Interviewer: The target is an S1 motif domain-containing protein from Nitrososphaerota.

Target sequence: MPKIDDLVIGTITSVSGNSWFADINSCYQGMLLGQDVFGRGSYPTATEMRERLDKGDIVFAKIANFDRQREPLISIADKNLGRIDSGELVRISPTRIPRLIGKRGSMIQMIEASTNATLTVGQNGLVVVSCEETNGLLKALAAIRMVDEQAHLVDLTDRVKKMLENDGV

Starting minibinder sequence: DDEDREELAEIIANHFETLDNLRARGYDADDPAGRPIYEDVFDNFVDGLIKLARRVRAKARRQ

All structures and binding outcomes here are computed predictions, with no measurements behind them.

In the first round, is replacing the binder's leucine 22 with tyrosine a help, a hindrance or neither?

Designer: A predicted hindrance. Leu22, in the binder's first helix, rests against the target's Met31. With tyrosine, the model cannot place the binder reliably, perhaps because the larger ring does not fit there. The starting design remains the incumbent.

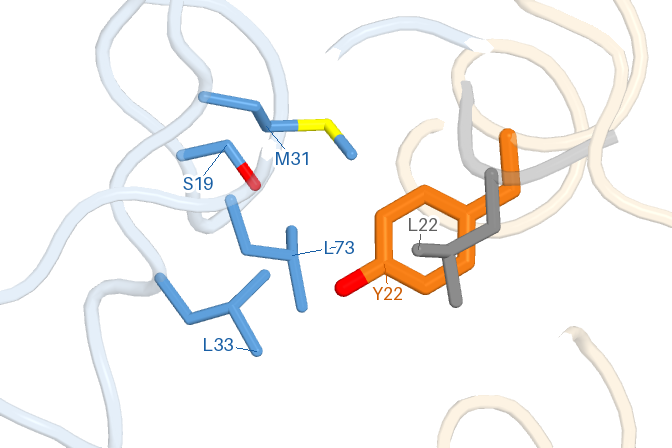
Leucine 22 to tyrosine near the target's Met31, Leu33 and Leu73, with the old side chain gray, the new one orange and target residues blue. In every panel, a dashed line is a polar contact in that particular model; the text counts only contacts that most of the models share.

Interviewer: Should asparagine 14 to tyrosine make the binder bind worse than the incumbent?

Designer: Yes, it is predicted to bind worse. Asn14, also in the first helix, lies against the target's Gly17 and Tyr43, and the replacement leaves no trustworthy complex. Contact with a glycine means a close approach to the backbone, so there may be little room for a ring.

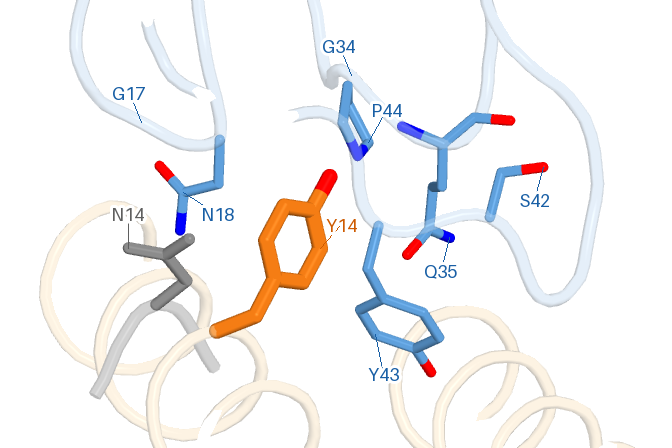
Asparagine 14 to tyrosine, with the target's Gly17, Asn18 and Tyr43.

Interviewer: Is valine 41 to threonine tolerated without loss of affinity?

Designer: Yes, with predicted affinity about unchanged. Val41, in the second helix, touches the target's Leu33. Threonine gives that up and hydrogen-bonds to the target's Gln35, while the binder's Asn44 loses its own bond to Gln35. The exchange seems to gain nothing, and valine stays.

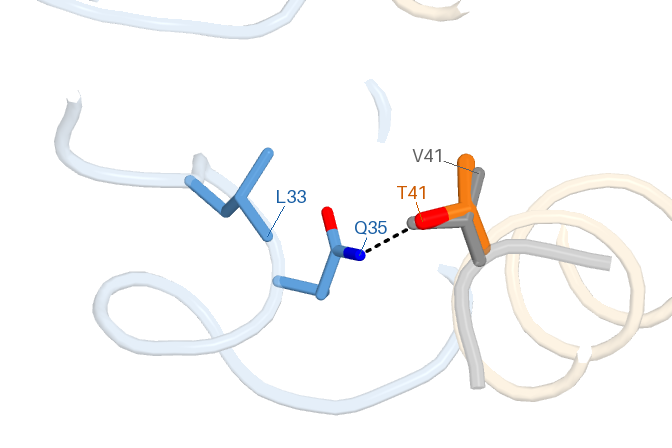
Valine 41 to threonine, with the target's Leu33 and Gln35.

Interviewer: Does phenylalanine 45 to methionine leave affinity intact?

Designer: Yes, in the prediction it is intact. Either side chain at this second-helix position only grazes the target's Tyr43, so there appears to be little to win or lose. The incumbent keeps phenylalanine.

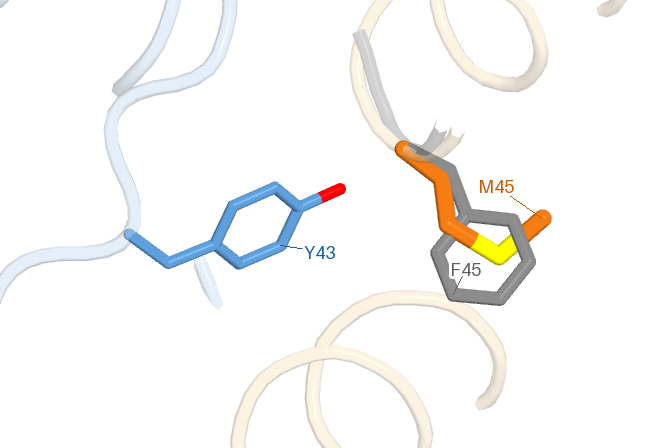
Phenylalanine 45 to methionine, with the target's Tyr43.

Interviewer: What is your verdict on asparagine 14 to phenylalanine?

Designer: A hindrance to predicted binding. The snug contact of Asn14 with the target's Gly17 and Tyr43 again gives way to an uncertain placement. Phenylalanine lacks tyrosine's hydroxyl, which suggests that the trouble is the ring they share. Asparagine stays.

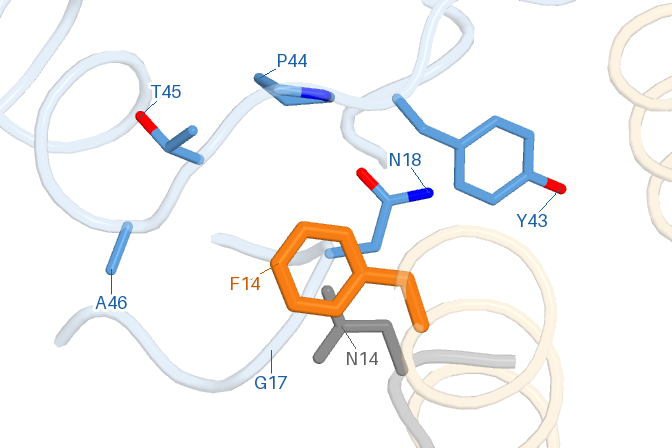
Asparagine 14 to phenylalanine, with the target's Gly17, Tyr43 and Pro44.

Interviewer: Would you expect glutamate 10 to arginine to bind worse than the incumbent?

Designer: No, it is expected to bind better. Glu10, in the first helix, has no consistent contact with the target. Arginine hydrogen-bonds to the backbone of the target's Tyr43 and lies against Thr45. It is longer than glutamate and can donate hydrogen bonds to backbone carbonyls, which probably explains the gain. This design becomes the incumbent.

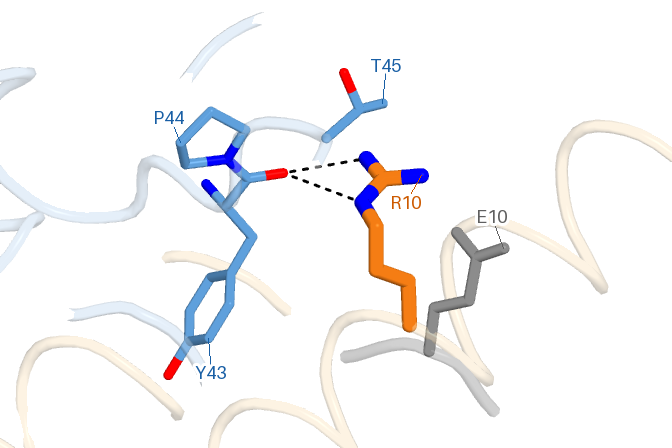
Glutamate 10 to arginine, with the target's Tyr43, Pro44 and Thr45.

Interviewer: With Arg10 in place, is valine 41 to serine tolerated?

Designer: Yes, computed affinity is about the same. Serine loses valine's contact with the target's Leu33 and only brushes Gln35 and Tyr43. The binder's Asn44 drops its hydrogen bond to Gln35 but settles against Tyr43. As with threonine, the Leu33 contact looks dispensable, though the incumbent retains valine.

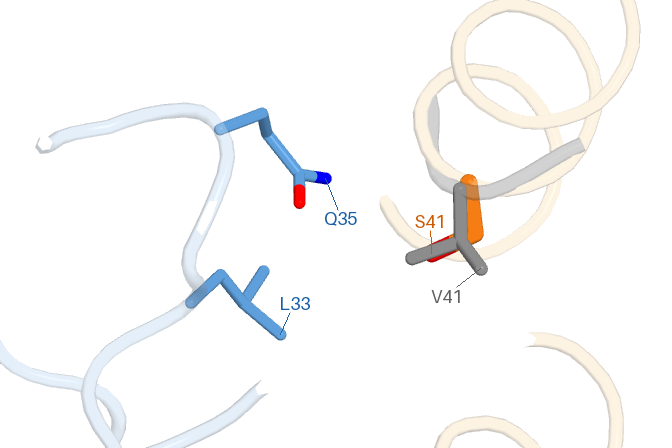
Valine 41 to serine, with the target's Leu33 and Gln35.

Interviewer: Does affinity survive glycine 48 to leucine?

Designer: No, predicted affinity drops sharply. Gly48, in the second helix, makes only glancing contact with the target's Gly41 and Tyr43, yet leucine leaves the model without a dependable binding arrangement. The absence of a side chain may be what lets that target loop come close. Glycine stays.

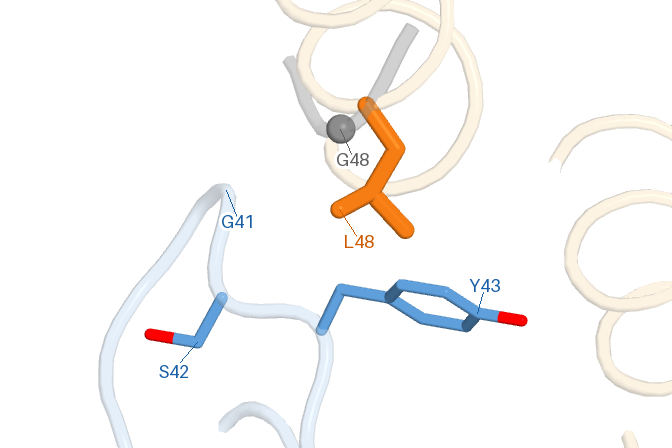
Glycine 48 to leucine, with the target's Gly41, Ser42 and Tyr43.

Interviewer: Does asparagine 21 to valine help, hinder or do neither?

Designer: It hinders, according to the model. Asn21, in the first helix, hydrogen-bonds to the target's Ser16 and leans on Phe21 and Met31. Valine keeps only the nonpolar contacts. The binder's Thr18 and Arg25 lose hydrogen bonds to the target's backbone and its Val41 leaves Leu33, although its Ala33 gains a bond to the target's Asn65. Short, branched valine may fill the site poorly, and it is less comfortable in helices than most nonpolar residues. The incumbent stands.

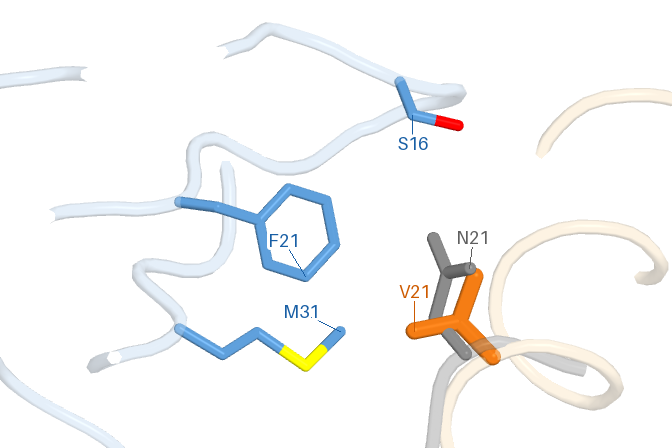
Asparagine 21 to valine, with the target's Ser16, Phe21 and Met31.

Interviewer: Should the aspartate 43 to glutamate variant bind worse?

Designer: No, the prediction puts it about level with the incumbent. The binder's Asp43, in the second helix, just skims the target's Arg40, and glutamate finds no lasting partner. An opposite charge nearby does not guarantee a salt bridge, even with extra reach. Aspartate stays.

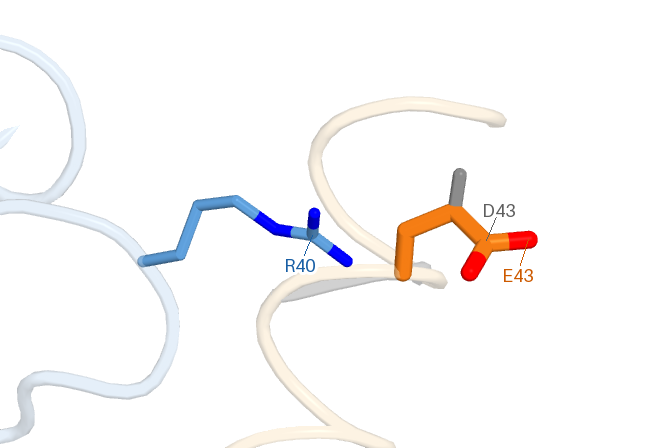
Aspartate 43 to glutamate, with the target's Arg40.

Interviewer: Can the binder take asparagine 14 to glutamine without losing affinity?

Designer: Yes, modelled affinity is essentially unchanged. Glutamine preserves the contacts with the target's Gly17 and Tyr43 and adds a hydrogen bond to the backbone of Pro44. The binder's Ala33 also gains one to the target's Asn65. A slim, flexible amide seems to fit where rings do not, but the extra bonds bring no clear benefit, so asparagine remains.

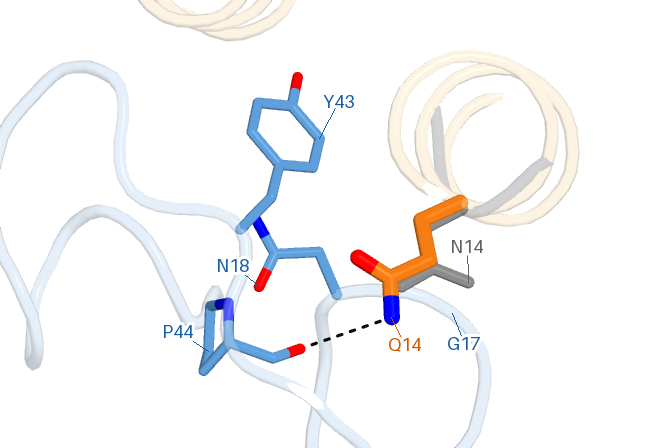
Asparagine 14 to glutamine, with the target's Gly17, Tyr43 and Pro44.

Interviewer: Does asparagine 14 to tyrosine leave affinity intact now that the incumbent carries Arg10?

Designer: No, predicted affinity falls steeply. Where asparagine nestles against the target's Gly17 and Tyr43, tyrosine once more yields no credible complex. The added grip from Arg10 apparently cannot make up for a ring here, and the replacement is dropped.

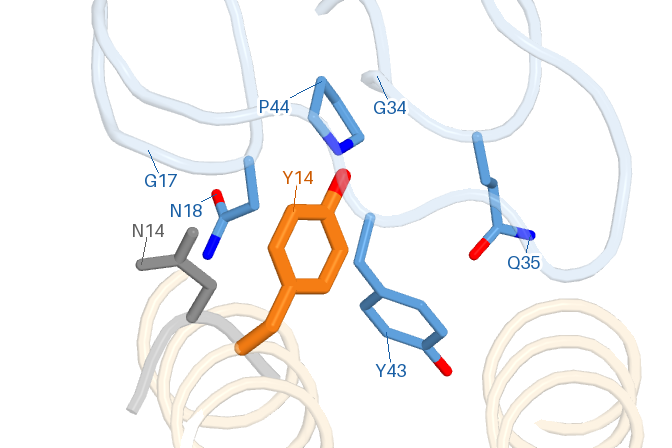
Asparagine 14 to tyrosine, with the target's Gly17, Asn18, Tyr43 and Pro44.

Interviewer: How do you judge arginine 10 to isoleucine: help, hindrance or neither?

Designer: A predicted hindrance. Arginine's hydrogen bond to the target's Tyr43 backbone and its contact with Thr45 both disappear, leaving isoleucine only faintly in touch with Tyr43. This supports the idea that the position needs reach and a hydrogen-bond donor. Arg10 stays.

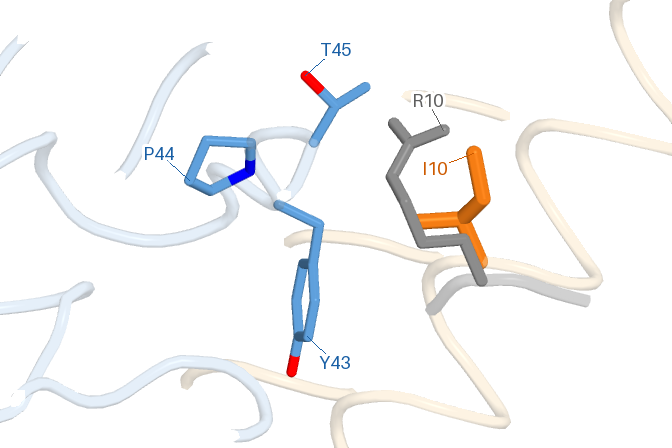
Arginine 10 to isoleucine, with the target's Tyr43, Pro44 and Thr45.

Interviewer: Is aspartate 47 to glutamate likely to bind worse than the incumbent?

Designer: No, predicted binding is much the same. Asp47, in the second helix, forms a salt bridge with the target's Arg40. Glutamate rests on the target's Gly41 instead, and the binder's Arg25 loses contact with Met31. That bridge may be worth little, as is common where water competes for the charges. The incumbent is unchanged.

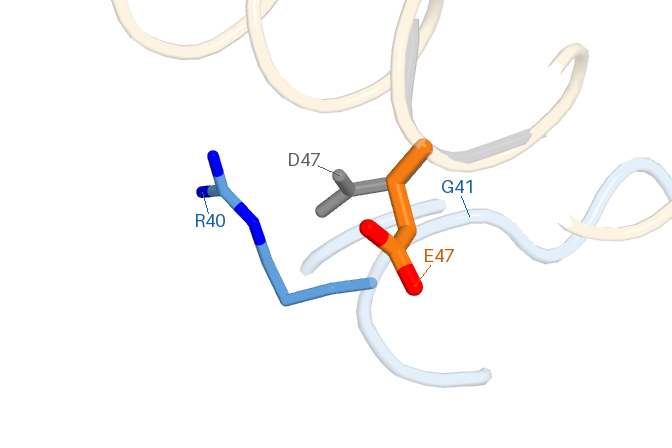
Aspartate 47 to glutamate, with the target's Arg40 and Gly41.

Interviewer: Is asparagine 21 to leucine tolerated without loss of affinity?

Designer: Yes, and predicted affinity even improves. Leucine gives up the hydrogen bond to the target's Ser16 while staying against Phe21 and Met31. The binder's Glu17 and Thr18 lose hydrogen bonds, but its Asn14 and Arg25 gain bonds to the backbone of the target's Gly17 and Pro72, and its Asn44 meets Tyr43.

Valine touches the same two nonpolar residues and fares worse, so greasiness alone cannot be the explanation. Leucine's longer reach and better fit to a helix plausibly make the difference. Leu21 joins Arg10 in the incumbent.

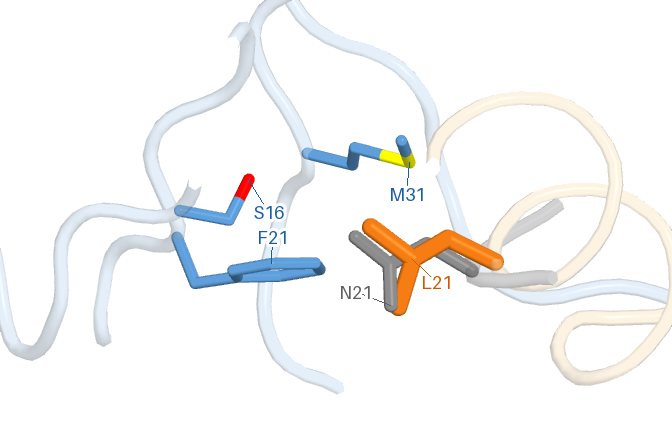
Asparagine 21 to leucine, with the target's Ser16, Phe21 and Met31.

Interviewer: Does arginine 25 to methionine leave affinity where it is?

Designer: No, computed affinity increases. Arg25, late in the first helix, lies across the target's Phe21, Met31 and Glu71, with a salt bridge to Glu71 and hydrogen bonds to the backbone of Gln29, Glu71 and Pro72. Methionine keeps the packing and none of those bonds. Elsewhere, the binder's Ala33 meets the target's Asp67, while its Tyr27, Asn44 and Asp47 each lose some packing.

The contacts alone do not explain the gain. One possibility is that an uncharged chain next to Leu21 covers the nonpolar patch without the cost of stripping water from a charge. Met25 is kept.

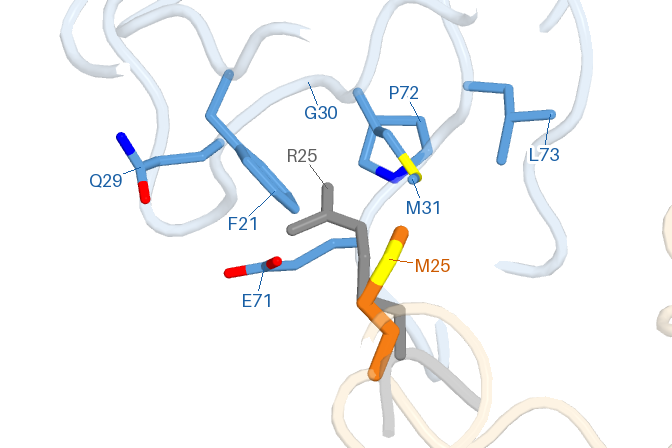
Arginine 25 to methionine, with the target's Phe21, Met31 and Glu71.

Interviewer: Which design comes out best overall?

Designer: The one combining glutamate 10 to arginine, asparagine 21 to leucine and arginine 25 to methionine. It is predicted to bind far better than the starting design, and its interface is modelled with confidence.

Final sequence: DDEDREELARIIANHFETLDLLRAMGYDADDPAGRPIYEDVFDNFVDGLIKLARRVRAKARRQ

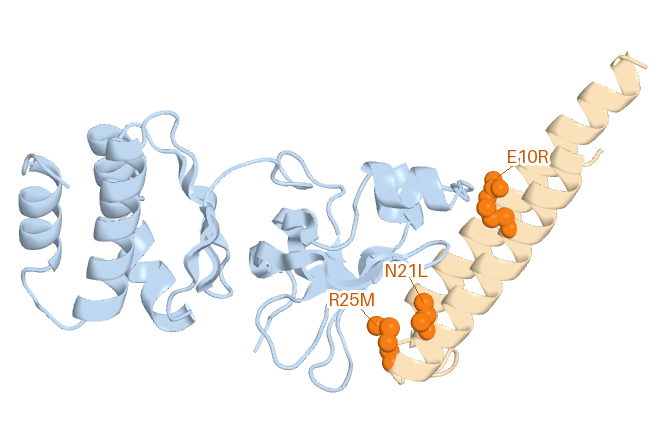
The whole final complex, with the target pale blue, the binder pale orange and the side chains that differ from the start as orange spheres.

Interviewer: What does this target want from a binder?

Designer: The predictions favor covering the target's Phe21 and Met31 with nonpolar side chains of sufficient reach: leucine at binder positions 21 and 22, and methionine at 25. At position 10 they favor arginine, a long donor that reaches the backbone of the target's Tyr43 and Pro44. Position 14 suits a slim amide, and position 48 is best left as glycine.

The modelled interface also uses the binder's Tyr27 against the target's Arg70 and Leu73, its Asp31 paired with Arg70, and its Asn44 bonded to Gln35 and Tyr43, though no round tests these directly. Binder positions 41, 43, 45 and 47 accept the modest replacements tried, without benefit.

The predictions argue against aromatic rings at 14, tyrosine at 22, leucine at 48, valine at 21 and isoleucine at 10. They favor a good fit over simply adding hydrogen bonds or salt bridges.